Shaping a minibinder against MraZ

The starting design is a minibinder of 71 residues in four helices, laid against MraZ, a bacterial transcriptional regulator. Every structure here, and the direction of every change in binding, comes from computation, with no measurement to confirm it.

The target sequence is MFRGTFKHTIDGKGRLSIPSKYRELLETRYELPLYVTLQEDHLIVFPADEWRVFEAKFNEVSVFDNKLRMLQRHFYSMAHDVTVDKAGRILLPQTLREQSGLDKNVLICGMVNTFEIWDPERYEKSYDSFVKNSGESFAAAREYGI

The starting binder is MEALRADPDARRAFRRNLYKYVEAKRAGDDERADQHYLNMFMTILMAGRRAGAPSKLDEEEKELMYRISKL

In silico complex, binder last:
Amino acid sequence: MFRGTFKHTIDGKGRLSIPSKYRELLETRYELPLYVTLQEDHLIVFPADEWRVFEAKFNEVSVFDNKLRMLQRHFYSMAHDVTVDKAGRILLPQTLREQSGLDKNVLICGMVNTFEIWDPERYEKSYDSFVKNSGESFAAAREYGI
Amino acid sequence: MEALRADPDARRAFRRNLYKYVEAKRAGDDERADQHYLNMFMTILMAGRRAGAPSKLDEEEKELMYRISKL
């Protein structure tokens, strides 16, 4: 299980060291390669086995919704498979770094079956947006306890 | 839905994207709204995976996303 938050750096070639605890998990409990994709303003990293589970679930839902089907195609077009090198680093494609706003300093955040890569300032701002999420448009979410 | 309710990080991500979805819809920015709609859907799926929930969206999750799509 990927847990904790780590401060790391991306080098001039776009390489990012994987935390040693995560490298151990990837060697013993998960499958390679890794799949890296963009959500709104951070990257999500899936082990290959977790990626397959996600794909299967996504495919089930999108079959019945043409809009989701179109968005799914775009999502998959942005996904990149990466390998972990001998030094325990991954190469992050320049397009993903640019689109996610990643620079030298990053946070790596464990999310149990995946981990995320954030710009530290954007990470802090994601907590601030929490306060703005009240009002009538959120009535449906509140009814479901969200 | 229980996975989403029980996961504070997932709830935060869902609400953030809901806010931005509404904002994009009001601005007539359909591409940005579509991205946030997708992000909310992904949040549900990933929270369910973390919690070991069934592979399908449940009826509450489907109804919530439908109601959001009508905002």

The binder's third helix sets Leu38, Phe41, Met42, Leu45 and Met46 against a hydrophobic surface that includes target Phe46, Phe54, Phe58 and Phe75. Its second helix reaches the acidic Glu40 and Asp41 of the target and, with the first and fourth, holds the target's C-terminal stretch around Phe138, Tyr144 and Ile146. Each variant is compared with the baseline, the best design up to that point.

Is N17Y something I'd regret ordering? No, it improves predicted binding. In the second helix, Asn17 only grazes target Glu40, whereas tyrosine lies against both Gln39 and Glu40. The longer, flat side chain probably covers surface that asparagine cannot reach. This variant becomes the baseline.

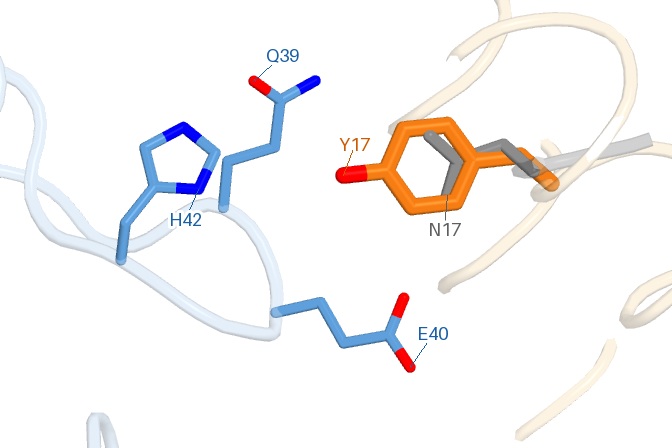
N17Y beside target Gln39, Glu40 and His42, with the old side chain gray, the new one orange and target residues blue. The close-ups each come from a single predicted structure, whose polar contacts are dashed; the text follows the consensus of the predictions, so the two can differ.

Does R15G reduce the binder's affinity? No, the prediction stays about level, and the baseline stands. Arg15, in the same helix, rests on target Asn133 and Phe138 and hydrogen-bonds to the Ile146 backbone; glycine just brushes Phe138. The contacts do not explain why that loss costs so little.

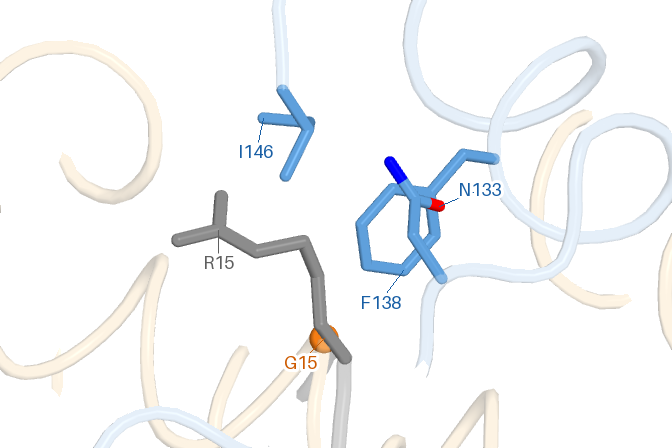
R15G with target Asn133, Phe138 and Ile146.

Is R11L+L38V+L57A likely to strengthen binding? No, it is predicted to weaken it, and is set aside. Leu11 keeps arginine's contact with target Ile146. Val38, however, trades target Phe58 and Phe75 for Leu71, and Ala57, in the loop after the third helix, nearly lets go of target Val61. Shortening two hydrophobic side chains may be the cost, though neither is tested alone.

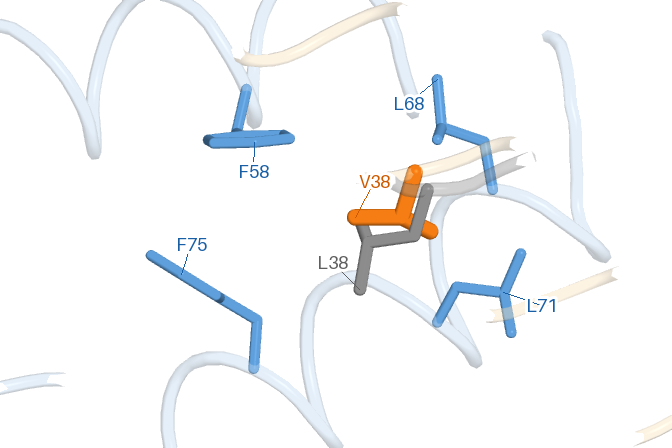
L38V among target Phe58, Leu68, Leu71 and Phe75.

Is the S55T variant a weaker or stronger partner? Apparently neither, in the model, so serine stays. In that same loop, Ser55 leans on target Lys57, while threonine only skims Lys57 and Glu60. The contact seems to matter little.

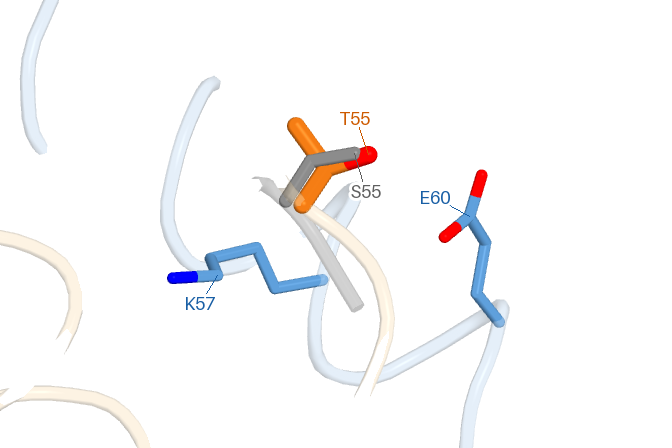
S55T near target Lys57 and Glu60.

Would I regret ordering R16K+K20R+L45V? Not really; predicted binding is about unchanged, and so is the baseline. Lys16 loses arginine's salt bridge to target Asp41, Arg20 preserves the bridge to Glu40, and Val45 meets target Phe54 and Lys57 as leucine does. Each substitution keeps its charge or hydrophobic character, which may explain the tolerance.

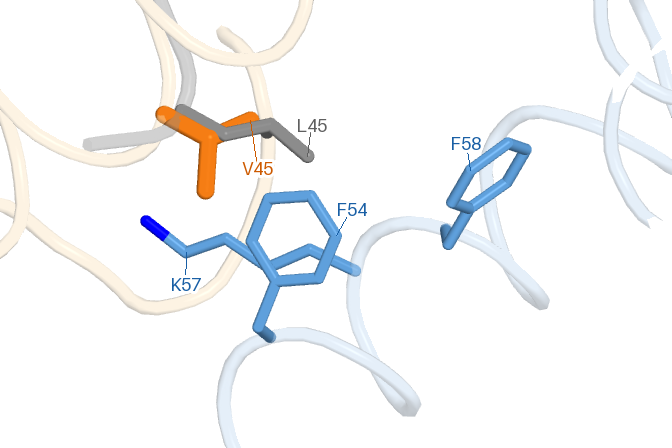
L45V against target Phe54, Lys57 and Phe58.

Does R11Q+T43I+R49E reduce affinity? Yes, by prediction, and it is dropped. Gln11 still contacts target Ile146, and position 43 stays marginal, brushing Met111 instead of Gln39. In the third helix, Arg49's salt bridge with target Glu50 gives way to two neighboring negative charges, although Glu49 gains a hydrogen bond to Asn113. The pose shifts, and binder Tyr17 loses its contacts. Repulsion is a plausible contributor.

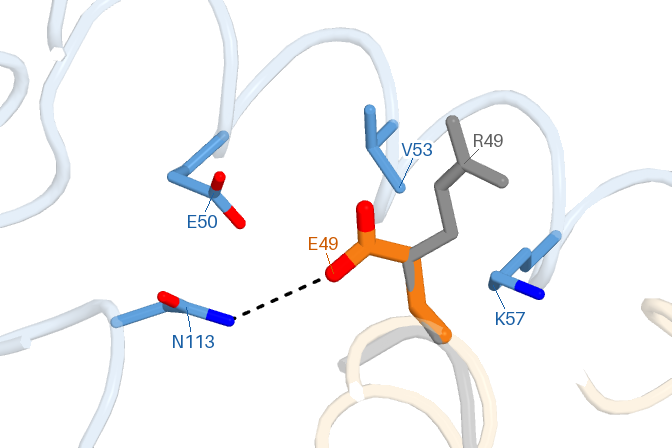
R49E with target Glu50, Val53, Lys57 and Asn113, the old binder laid onto the new pose.

Is E63L likely to strengthen binding? No, it is predicted to be neutral and is not kept. In the fourth helix, glutamate and leucine both lie against target Tyr144, suggesting that this contact needs no charge.

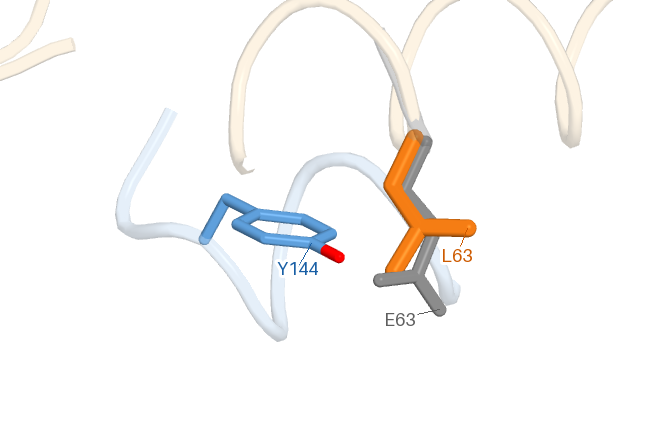
E63L beside target Tyr144.

Is R5F+K20Y+M46V a weaker or stronger partner? Weaker, the model suggests, so the baseline holds. Phe5 loses arginine's hydrogen bond to the target Tyr144 backbone. Tyr20 exchanges the salt bridge with target Glu40 for hydrogen bonds to Ser126, and Val46 gives up target Ile44 while reaching Phe54. The pose shifts and the binder's N-terminal contacts with Tyr144 and Ile146 loosen, but no single substitution can be blamed.

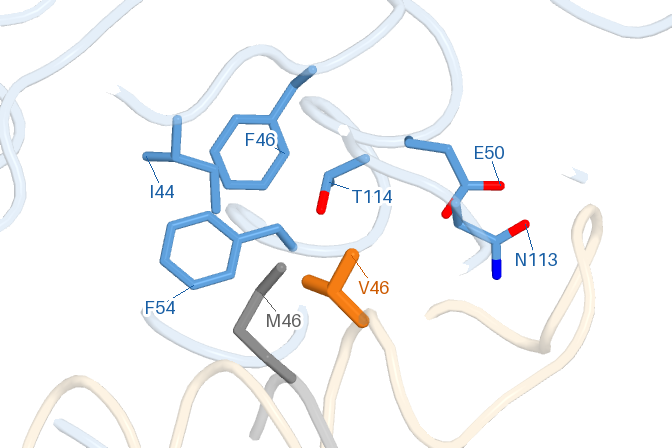
M46V with target Ile44, Phe46, Phe54 and Thr114.

Is D9E+M42I+L45I an order I'd regret? No, computed binding improves, and this is the new baseline. Glu9, like aspartate, hardly reaches target Tyr127. In the third helix, Ile42 keeps target Phe54 and Phe75 and adds Gln39 and Phe58, while Ile45 adds Phe58 to Phe54 and Lys57. The branched side chains may fit this aromatic surface more snugly, though the credit belongs to the set.

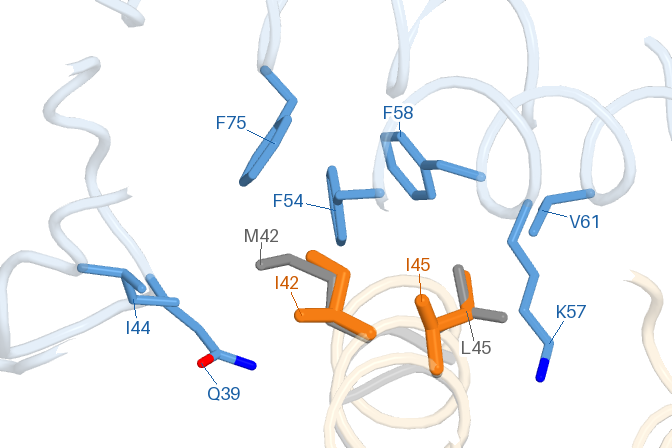
M42I and L45I against target Gln39, Phe54, Lys57, Phe58 and Phe75.

Does I45F+R49E+K56D reduce affinity? Yes, it lowers the predicted affinity and is discarded. Phe45 leaves target Phe54 and Lys57, contacting Phe58 and Val61. Glu49 replaces the salt bridge to target Glu50 with like charges, and Asp56 brings a negative charge to target Glu60, where lysine had rested. Ring bulk and repulsion could both contribute.

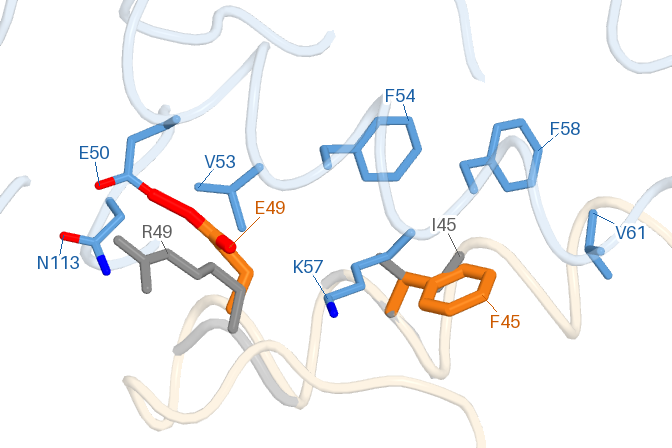
I45F and R49E with target Glu50, Phe54, Lys57, Phe58 and Val61.

Is S55D likely to strengthen binding? No, the prediction is neutral, and the baseline stays. Serine here only grazes target Lys57 and Glu60; aspartate does likewise and brushes Val53, forming no salt bridge with the lysine.

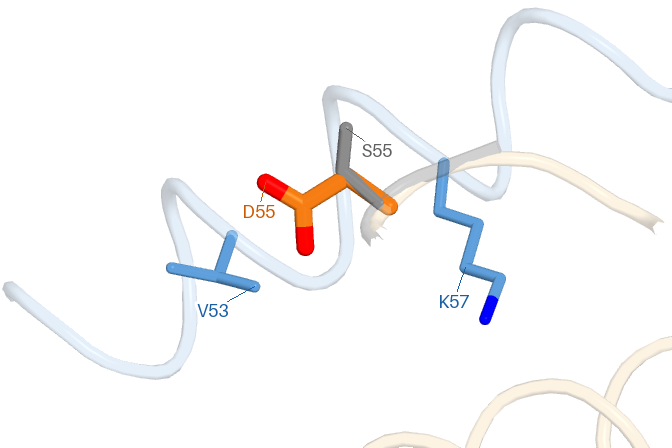
S55D near target Val53 and Lys57.

Is Y19F+F41P+R50Q a weaker or stronger partner? Far weaker by prediction, with no reliable bound arrangement, so it is abandoned. In the baseline, Tyr19 contacts target Val131 and Phe138, Phe41 contacts Val61, Phe64 and Leu68, and Arg50 contacts Met111 and Val112. Proline lacks the backbone hydrogen that a helix needs and may disrupt the third helix, but its effect is not isolated.

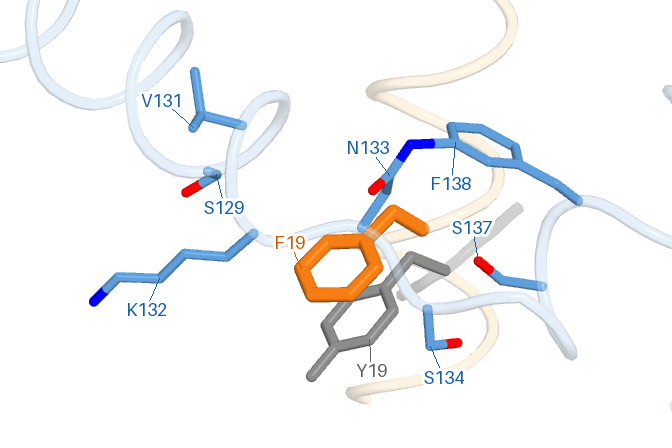
Y19F with target Val131, Ser137 and Phe138.

Would I regret ordering M46W? Probably; predicted binding gets far worse, and methionine stays. Met46 nestles against target Phe46, Phe54 and Thr114, whereas the tryptophan variant cannot be placed with confidence. A large, rigid ring probably overfills a space that suits a slender, flexible chain.

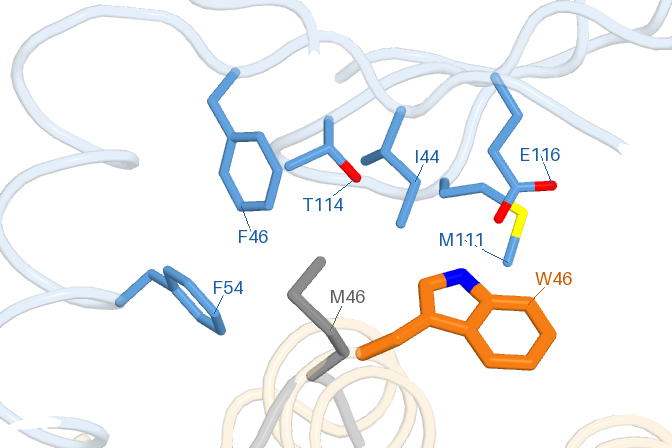
M46W among target Ile44, Phe46, Phe54 and Thr114.

Does S55P reduce affinity? No, it leaves the prediction about as is, and is not adopted. Proline rests on target Lys57, which serine only skims. The loop seems to accept proline here without profiting from it.

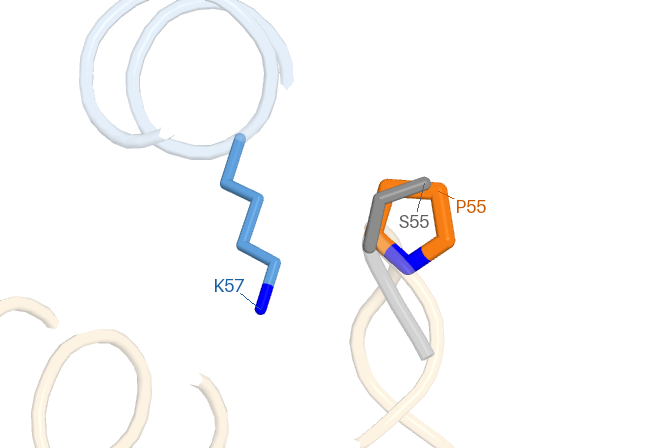
S55P beside target Lys57.

Is R49M likely to strengthen binding? Yes, the model favors it, and it joins the baseline. Arg49 pairs with target Glu50 and touches Val53. Methionine gives up the salt bridge but lies along Glu50, Val53, Phe54 and Lys57. Extending the hydrophobic packing is apparently worth more than the charge pair.

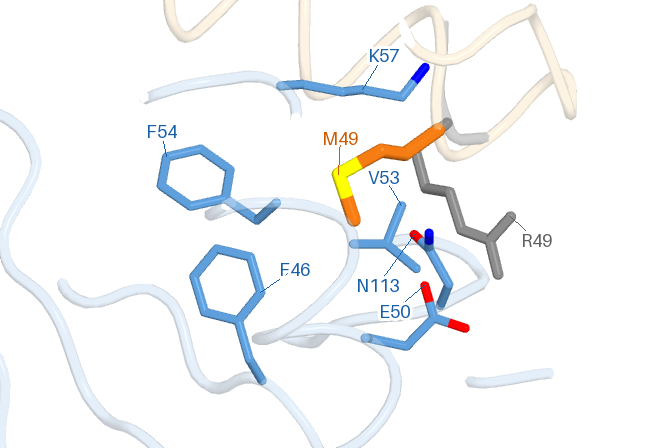
R49M with target Glu50, Val53, Phe54 and Lys57.

Is the N39F variant a weaker or stronger partner? Weaker, it appears from the model, so asparagine stays. In the third helix, Asn39 has a backbone hydrogen bond with target Gln39. Phenylalanine replaces this with packing against Gln39 and Glu40, while binder Leu38 loses target Leu68. The added contact may not repay the lost bond at this polar spot.

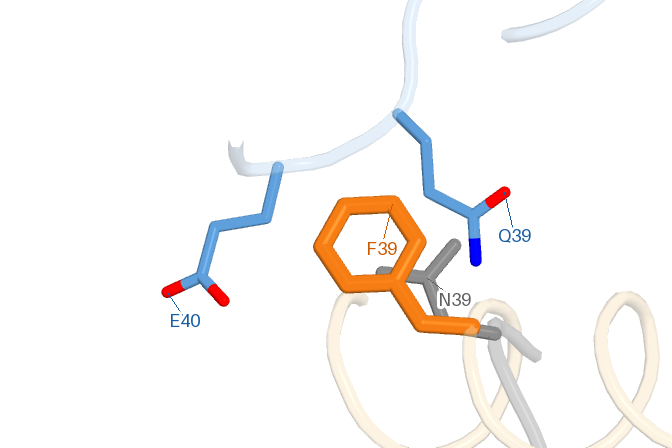
N39F beside target Gln39 and Glu40.

Is Y17N something I'd regret ordering? Probably; computed binding gets worse, and tyrosine is retained. Asparagine loses target Gln39 and scarcely reaches Glu40, and binder Arg16 loses its bridge to target Asp41. The reversal supports the value of the ring on this newer background too.

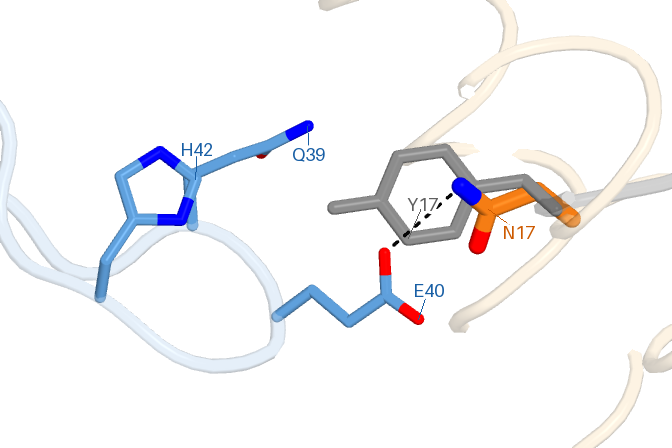
Y17N with target Gln39, Glu40 and His42.

Does F41V+S55E+K56A reduce affinity? No, it raises the predicted affinity and becomes the baseline. Val41 gives up target Phe64 and Leu68 and only brushes Val61. Glu55 remains marginal, while Ala56 adds target Lys57 to the Glu60 contact that lysine made. Smaller side chains might let the helix and loop settle better, but the contacts do not clearly explain the gain or assign it to one substitution.

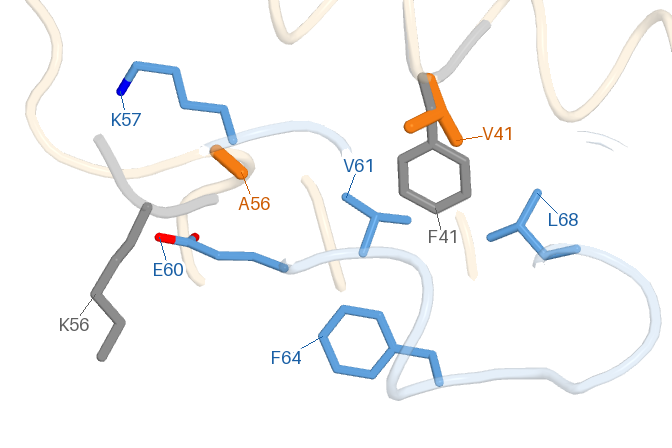
F41V and K56A with target Lys57, Glu60, Val61, Phe64 and Leu68.

Is Y17N+A53E+A56D likely to strengthen binding? No, it is predicted to weaken it greatly, and is rejected. Asn17 again surrenders the packing against target Gln39 and Glu40. In the loop, Glu53 keeps alanine's backbone hydrogen bond with target Lys57, but Asp56 loses its Lys57 contact and sits beside the like-charged Glu60. Repulsion may compound the known cost of removing the tyrosine.

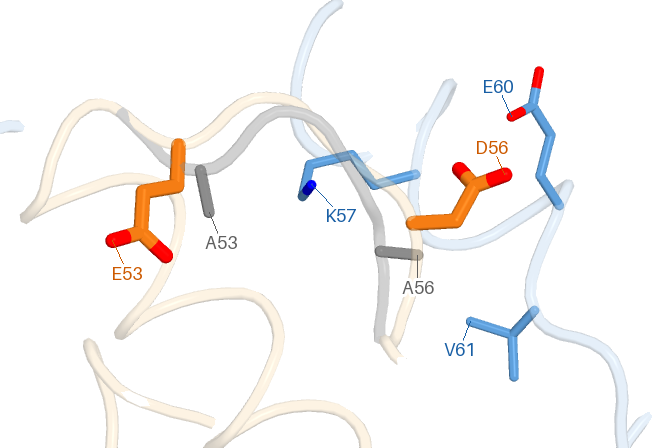
A56D and A53E near target Lys57, Glu60 and Val61.

The best design overall carries D9E+N17Y+F41V+M42I+L45I+R49M+S55E+K56A. It is predicted to bind far better than the start, with a confidently modelled interface.

Its sequence is MEALRADPEARRAFRRYLYKYVEAKRAGDDERADQHYLNMVITIIMAGMRAGAPEALDEEEKELMYRISKL

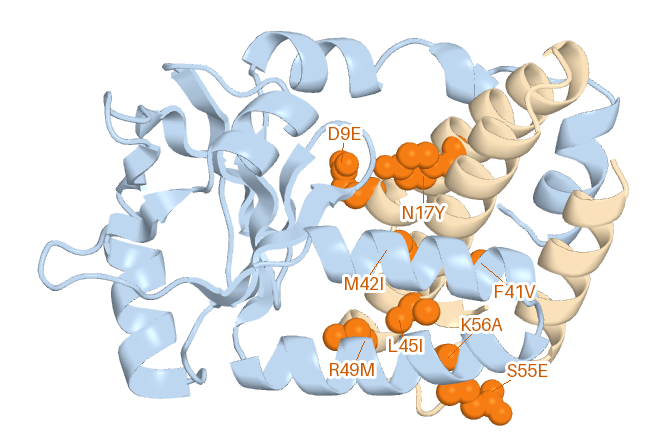
The final complex, with the target pale blue, the binder pale orange and side chains that differ from the start as orange spheres.

What, then, does MraZ want? The predictions favor medium-sized hydrophobic side chains along the binder's third helix, facing the target's Phe46, Phe54, Phe58 and Phe75: leucine at 38, isoleucine at 42 and 45, and methionine at 46 and 49. They also favor tyrosine at binder position 17, over target Gln39 and Glu40, and asparagine over phenylalanine at 39. The best design retains binder Arg16 and Lys20 opposite the target's acidic loop, and contacts from its first, second and fourth helices to the target's C-terminal stretch. Small residues at binder positions 41 and 56 succeed as part of a set, while 15, 55 and 63 tolerate the changes tried.

The clearest thing to avoid is tryptophan at binder position 46. On evidence from combined substitutions only, the predictions also discourage proline at 41, phenylalanine at 45, and acidic residues at 49 and 56, where they face the target's Glu50 and Glu60.